The surface covered by this nanobody lies on a DUF5615 family PIN-like protein from Cyclobacteriaceae. Strands of the target supply a methionine, a valine and a glutamate, a neighboring loop presents a tyrosine, and a helix adds a leucine, another glutamate and another methionine. A binder here must accommodate greasy side chains and negative charges at close quarters.

The target sequence is: MIIFDENIEQRLVSKIENEGFEFVSIKGNYQGLSDKEIIHLAKEMQATIITEDKDFGELFFAHGLKNCSVIFLRYSRNEFEEVFNNLLSVLNNVLNKESLQFITIRAKSIRIKKI

The starting nanobody is: DVQLVESGGGLVQAGGSLRVSCAASGRTSSINLMGWFRQAPGKEREFVAAITLRSGYTYYADSVKGRFTISRDSAKNTVYLQMNSLKPEDTAVYYCAAARKIPLGQVISESRVDYWGQGTQVTVSS

Structure prediction before any mutation:
């Protein structure tokens, strides 16, 4: 299960939907949830959070909220296809693993940290 | 393009148990959530329970929590509702429901349902 943070562009969400992944999107329907509330729900639902929010990463590590896997996206909008392909290449692995991971995805790199 | 077929309804005495099932067929790859609504005579249709098809996360209405259990058989695209400790108030037509989008929270609105079954009658006698 995937949770898309509010800032994830709709084009990416639509492409992941077309690949057949289960997801929840925060945008539009659940605005006002704190990052702590999102992490709590992700743990409860056994979901991986996809976010671009730098402050989310800081909250997650600095405050010990390491209760779910996270995919952190860092890209410019002209890098969309490269980032989508990188995201798709890791999704099945992260969603099926019991160990929690923090994954940073850029257009030209994927960094995986076990947490 | 998705068809939902319920089975397993019937008549049961209060305090008894009943299991209903729903099989999905057609273009099922697009659905991510399956579950049950029910409608008693003269009342609005209400949410009962739902399950996410790939991860197995469950939703329950407060009125059935602890008495009803939803489960899935992902190999058969089938969901089951085990109804225990049945009360006369549980008497209703039970509709299978399927959706493409998974909601946050425990209350699922009819407006989120993309496909409906024909319904199966459950009658609980006192």
């Amino acid at each position: 299960m995937i949770i898309f943070d509010e800032n994830i562009e709709q084009r990416l969400v639509s492409k992941i939907e077309n690949e057949g992944f289960e997801f929840v999107s925060i945008k539009g329907n659940y605005q006002g949830l704190s990052d702590k509330e999102i992490i709590h729900l992700a743990k409860e639902m056994q979901a991986t959070i996809i976010t671009e929010d730098k402050d989310f990463g800081e909250l997650f590590f600095a405050h010990g909220l390491k209760n779910c896997s996270v995919i952190f996206l860092r890209y410019s909008r002209n890098e969309f296809e490269e980032v989508f392909n990188n995201l798709l290449s890791v999704l099945n692995n992260v969603l099926n693993k019991e160990s929690l991971q923090f994954i940073t995805i850029r257009a030209k790199s994927i960094r995986i940290k076990k947490i | 393009d998705v068809q939902l077929v319920e089975s397993g309804g019937g008549l049961v005495q209060a305090g008894g148990s009943l299991r209903v099932s729903c099989a999905a067929s057609g273009r099922t790859s697009s659905i991510n959530l399956m579950g049950w609504f029910r409608q008693a005579p003269g009342k609005e249709r209400e949410f009962v329970a739902a399950i996410t098809l790939r991860s197995g996360y469950t939703y329950y209405a407060d009125s059935v929590k602890g008495r009803f259990t939803i489960s899935r058989d992902s190999a058969k695209n089938t969901v089951y509702l085990q109804m225990n400790s049945l009360k006369p108030e549980d008497t209703a037509v039970y509709y299978c429901a399927a959706a493409r989008k998974i909601p946050l929270g425990q209350v699922i609105s009819e407006s989120r349902v993309d496909y409906w079954g024909q319904g199966t009658q459950v009658t609980v006698s006192s």

Residues are numbered sequentially along each chain, not by an antibody convention. None of these nanobodies has been made or assayed, so every structure and binding effect is a prediction.

The starting binder uses two loops. CDR2 hydrogen-bonds around target Glu22 and reaches the helix, while CDR3 covers the hydrophobic patch around target Val24 and Tyr30. Each step makes one or more substitutions in the parent, meaning the best design so far, and is judged against it.

Step 1 combines N32K and I102N. Binder Asn32, in CDR1, only grazes target Glu22, whereas Ile102, in CDR3, rests against target Met1, Glu22 and Val24. The variant is inferior by the score and is set aside. It has no reliably modelled position on the target, so its new contacts are unknown. Putting a polar amide on a largely greasy patch is a plausible cost, but the two substitutions are not separated here.

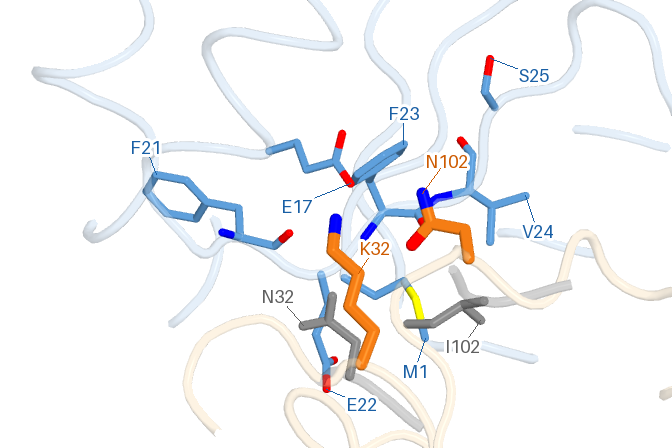
I102N and N32K are overlaid on the parent's pose, with old side chains in gray, new ones in orange, and target residues, including Met1, Glu17, Glu22 and Val24, in blue. Throughout, dashed lines are the polar contacts of just the one model drawn; some don't hold up in repeat predictions, and the text doesn't count them.

Step 2 makes G105S, at a CDR3 glycine with no lasting contact to the target. This is expected to reduce affinity, and the glycine stays. No dependable complex emerges, and the contacts do not explain the result. Glycine allows backbone angles that other residues resist, so the loop may need it for its shape.

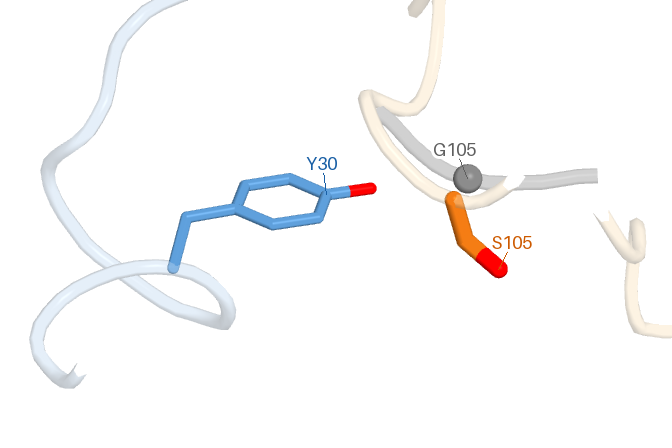
G105S is shown beside target Tyr30.

Step 3 tries T52H in CDR2, where binder Thr52 lightly brushes target Met1 and Glu22. By the score, histidine is inferior, so threonine is retained. The variant's placement is uncertain, but an imidazole ring may simply be too bulky so near the target strands.

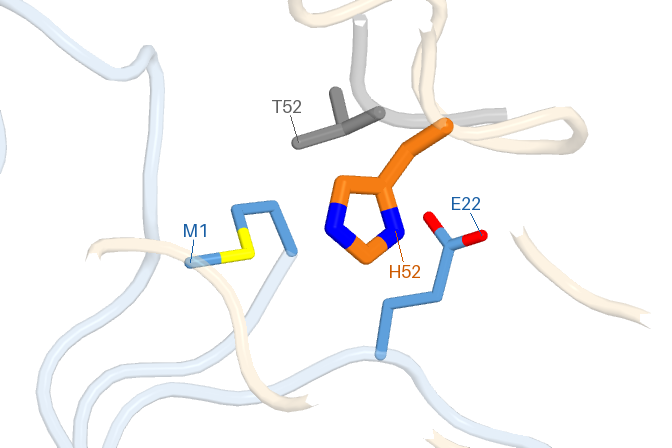
T52H appears with target Met1 and Glu22.

Step 4 pairs Y57D with I102V. Binder Tyr57, in CDR2, lies against Glu44 and Met45 of the target helix, and Ile102 covers target Met1, Glu22 and Val24. The pair is expected to reduce affinity and is not kept. Without a trustworthy model of the complex, we can only infer causes: aspartate might be repelled by target Glu44, and valine has one carbon fewer to bury.

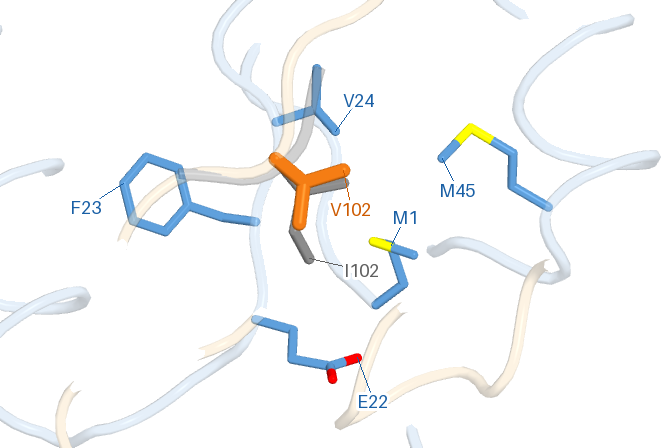
I102V is superimposed on the parent's pose near target Met1, Glu22 and Val24.

Step 5 brings S55G and Y57F. Binder Ser55 hydrogen-bonds to target Glu22 through both backbone and side chain, while Tyr57 leans on target Glu44 and Met45. The result is inferior by the score, and the parent stands. How this variant would sit is unresolved. Each substitution removes a hydroxyl, and the serine's has an identified partner, which makes it a suspect without clearing Y57F.

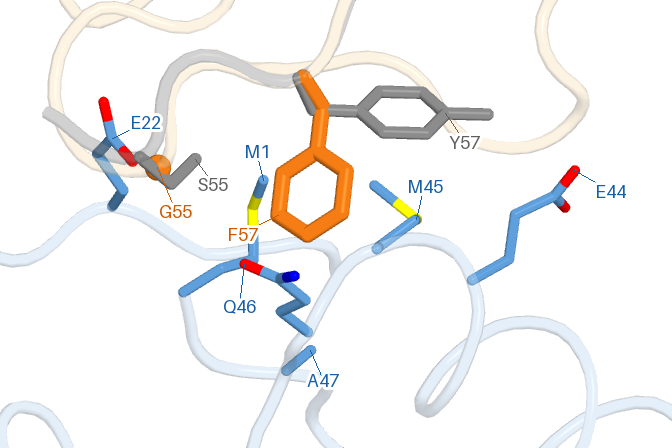
Y57F and S55G are laid onto the parent's pose by target Glu22, Glu44 and Met45.

Step 6 is L104F alone. Binder Leu104, in CDR3, nestles among target Val24, Tyr30 and Leu41, and its backbone hydrogen-bonds to that tyrosine. Phenylalanine is expected to reduce affinity, so leucine remains. The prediction settles on no clear binding mode. Since both residues are hydrophobic, the likely issue is shape: a broad, rigid ring may not fit where a branched chain does.

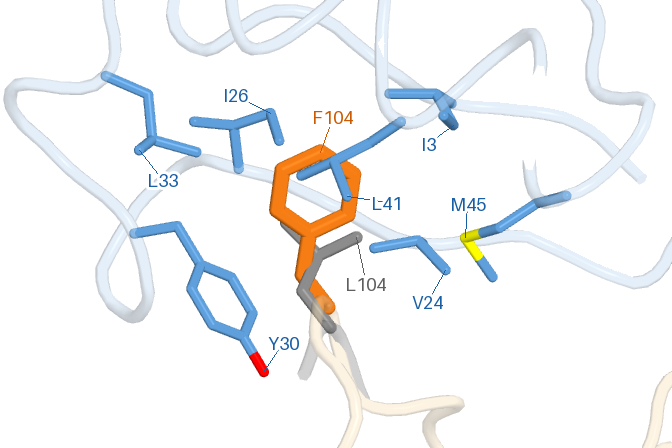
L104F is drawn among target Val24, Tyr30, Leu41 and their neighbors.

Step 7 joins Y57I to I102M, altering the binder's contacts with target Glu44 and Met45 and with target Met1, Glu22 and Val24, respectively. The score rates this design inferior, and it is dropped. It cannot be placed with confidence. Both new side chains are greasy, which suggests that hydrophobicity alone is insufficient at one or both positions.

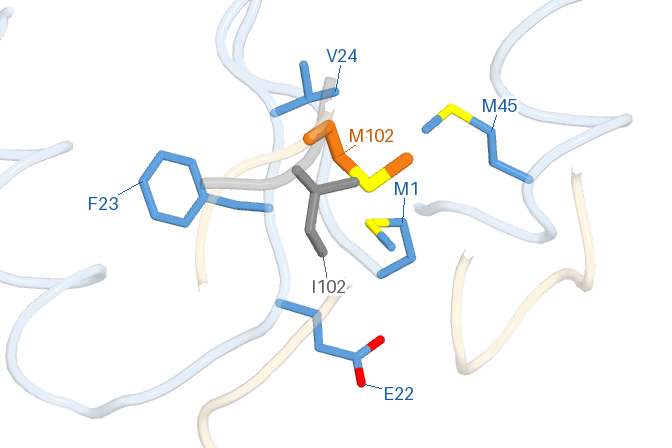
I102M is seen with target Met1, Glu22, Phe23 and Val24.

Step 8 makes L53A together with L104F. Binder Leu53 has only a glancing contact with target Glu22, while Leu104 sits against target Val24, Tyr30 and Leu41. These substitutions are expected to reduce affinity, and neither is adopted. No credible bound arrangement is found. L104F is already unfavorable by itself, so we learn only that trimming Leu53 does not rescue it.

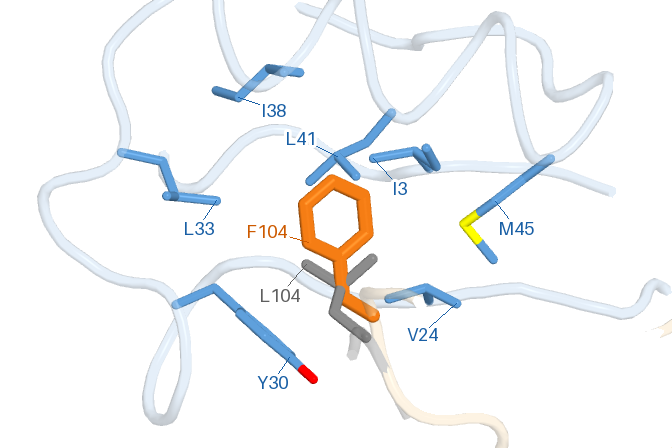
L104F is pictured with target Ile3, Val24, Tyr30 and Leu41.

Step 9 introduces T52N and I102F. Binder Thr52 skims target Met1 and Glu22, and Ile102 presses on those two residues and on target Val24. The variant is inferior by the score, leaving the parent unchanged. Its contacts cannot be read reliably. The ring might crowd the strands, or asparagine might fit less well than the compact, branched threonine.

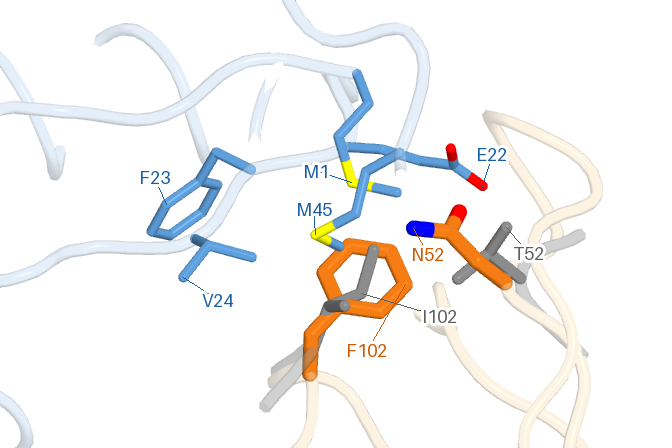
I102F and T52N are overlaid on the parent's pose near target Met1, Glu22 and Val24.

Step 10 changes only binder Ile102, through I102E, at its contact with target Met1, Glu22 and Val24. The substitution is expected to reduce affinity and is discarded. Although the modelled complex is unreliable, the effect here belongs to one position. Glutamate would put a charge on a nonpolar patch and beside target Glu22, so lost packing and repulsion are both reasonable explanations.

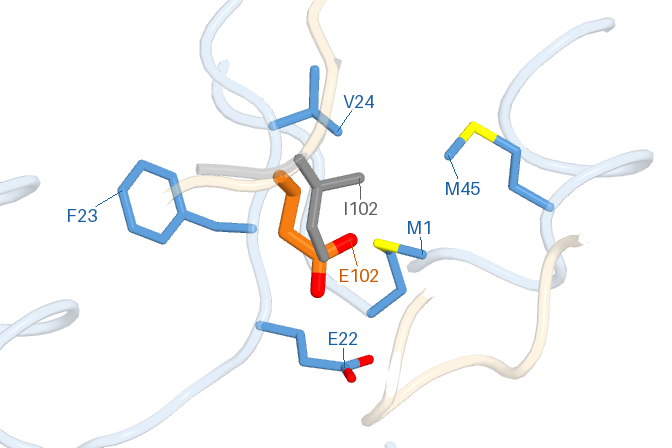
I102E is set on the parent's pose against target Met1, Glu22 and Val24.

Step 11 makes R54G and S55G in CDR2. Binder Arg54 hydrogen-bonds to the backbone of target Gly20, lies along target Glu22 and bonds to that glutamate through its own backbone. Binder Ser55 also bonds to the glutamate. By the score the double glycine is inferior, and the parent is kept. No well-defined complex results. Glycine can still form backbone hydrogen bonds, but it loses the side-chain contacts and probably leaves the loop less well organized.

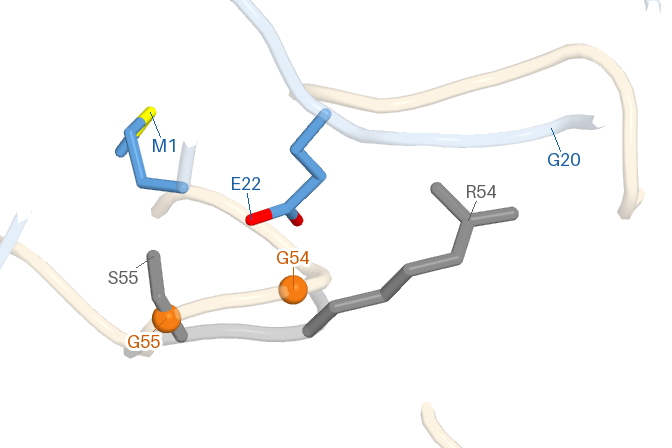
R54G and S55G are superimposed on the parent's pose by target Met1, Gly20 and Glu22.

Step 12 combines T52E with L104F. Binder Thr52 is just within reach of target Met1 and Glu22, and Leu104 contacts target Val24, Tyr30 and Leu41. The combination is expected to reduce affinity, so the starting design is still the parent. The variant's binding geometry is uncertain. A carboxylate near target Glu22 could be repelled, although L104F may account for the result by itself.

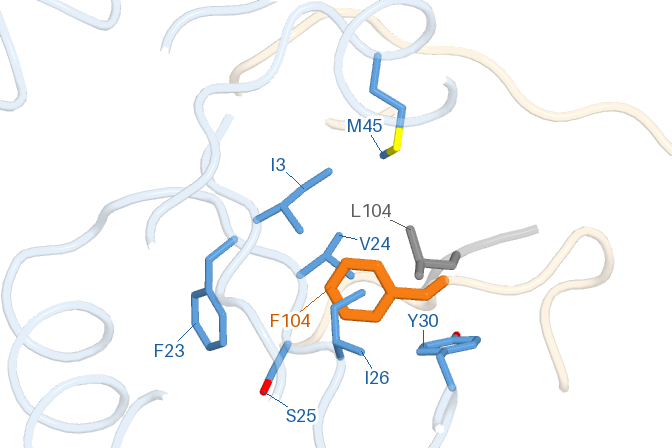
L104F is laid onto the parent's pose near target Ile3, Val24, Ile26 and Tyr30.

Step 13 makes S55Q, replacing the binder serine whose backbone and hydroxyl both bond to target Glu22. This variant is far superior by the score and becomes the parent. Gln55 keeps the bond from its own backbone to target Glu22, lies against target Phe21 and Glu22, and uses its side chain to bond to the glutamate's backbone. Its neighbors adjust as well. Binder Thr52 now rests on target Glu22 and hydrogen-bonds to it, while binder Tyr57 gains a bond to the backbone of target Met1 and loses its packing against target Met45. The likely explanation is reach: glutamine's methylenes provide a packing surface while carrying an amide to the target's main chain, which may seat all of CDR2 more snugly.

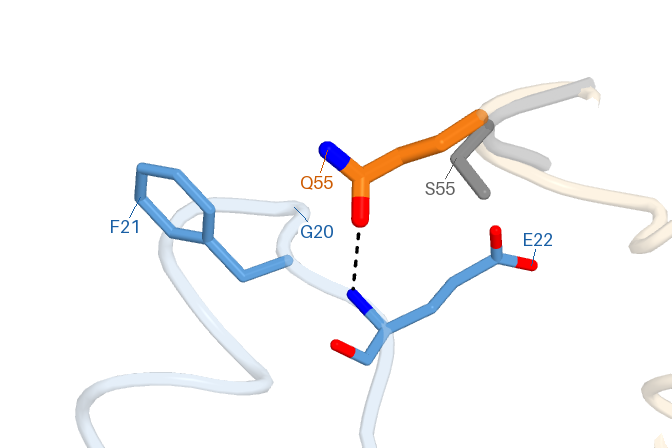
S55Q is shown with target Gly20, Phe21 and Glu22, the earlier binder laid onto the variant's pose.

Step 14 applies I102G and L104G. In the new parent, binder Ile102 still covers target Met1, Glu22 and Val24. Binder Leu104 touches target Ile3, Val24, Ile26, Tyr30 and Leu41 and keeps its backbone bond to the tyrosine. The pair is expected to reduce affinity greatly, and both original residues are retained. The variant has no convincing placement. Removing these side chains presumably strips away much of the hydrophobic contact and loosens CDR3, though the loss cannot be divided between them.

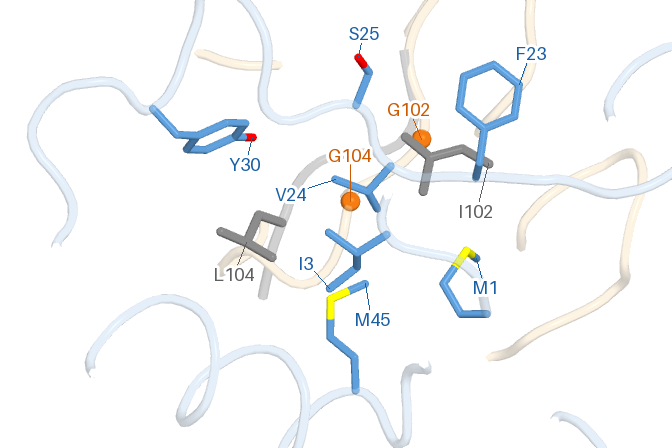
L104G and I102G are overlaid on the parent's pose by target Met1, Ile3, Val24 and Tyr30.

Step 15 pairs N32K with Q106I. Binder Asn32 scarcely meets target Glu22, and Gln106, in CDR3, rests on target Glu44. The design is superior by the score, and both substitutions are carried forward. Lys32 forms a salt bridge with target Glu17, while Ile106 lies against both Glu44 and Met45 of the target. Charge pairing and added nonpolar contact could each help, but neither is tested alone. Recall that N32K is also part of the inferior variant in step 1, with a different partner and parent. A losing pair does not condemn both its members.

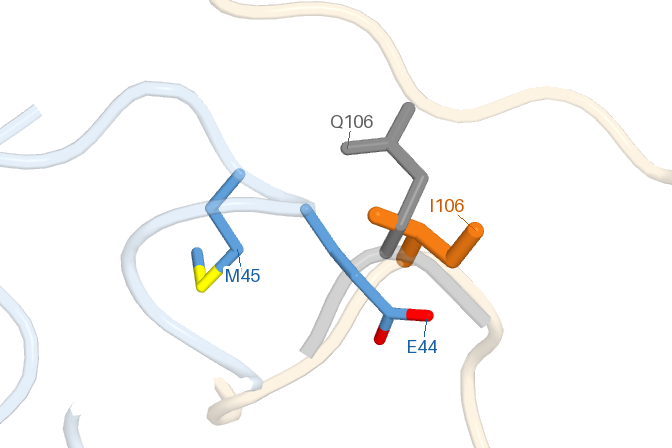
Q106I is drawn beside target Glu44 and Met45.

The best design overall carries N32K, S55Q and Q106I. It is far superior to the starting nanobody by the score, and its interface is predicted with confidence.

Its sequence is: DVQLVESGGGLVQAGGSLRVSCAASGRTSSIKLMGWFRQAPGKEREFVAAITLRQGYTYYADSVKGRFTISRDSAKNTVYLQMNSLKPEDTAVYYCAAARKIPLGIVISESRVDYWGQGTQVTVSS

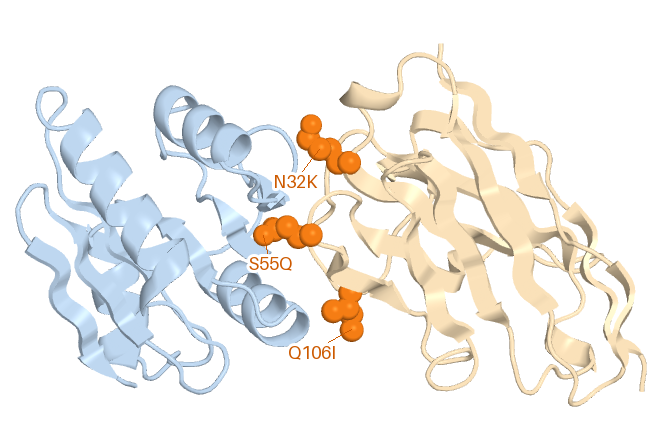
The whole final complex shows the target in pale blue and the binder in pale orange, with the side chains from N32K, S55Q and Q106I as orange spheres.

What, then, does this target want from a binder? The predictions favor a CDR2 that surrounds target Glu22 with hydrogen bonds, from the side chain of binder Thr52 and the backbones of Leu53, Arg54 and Gln55. A long, neutral amide at binder position 55 is the best-supported gain, because it is tested alone. In CDR3 they favor branched aliphatic side chains: Ile102 over target Met1, Phe23 and Val24, and Leu104 among target Ile3, Val24, Tyr30 and Leu41. Around this center, binder Tyr57 packs against target Met1 and Met45, and binder Arg112 bonds to and rests on target Tyr30. A lysine at binder position 32 facing target Glu17 and an isoleucine at 106 against target Glu44 and Met45 are favored as a pair.

On the binder, the predictions disfavor an acid at 102, phenylalanine at 104, histidine at 52 and serine in place of Gly105. They also disfavor paired glycines at 54 and 55 and, strongly, at 102 and 104. Replacements of Tyr57 and the other replacements of Ile102 lose only in combination, so the case against each of those is less certain.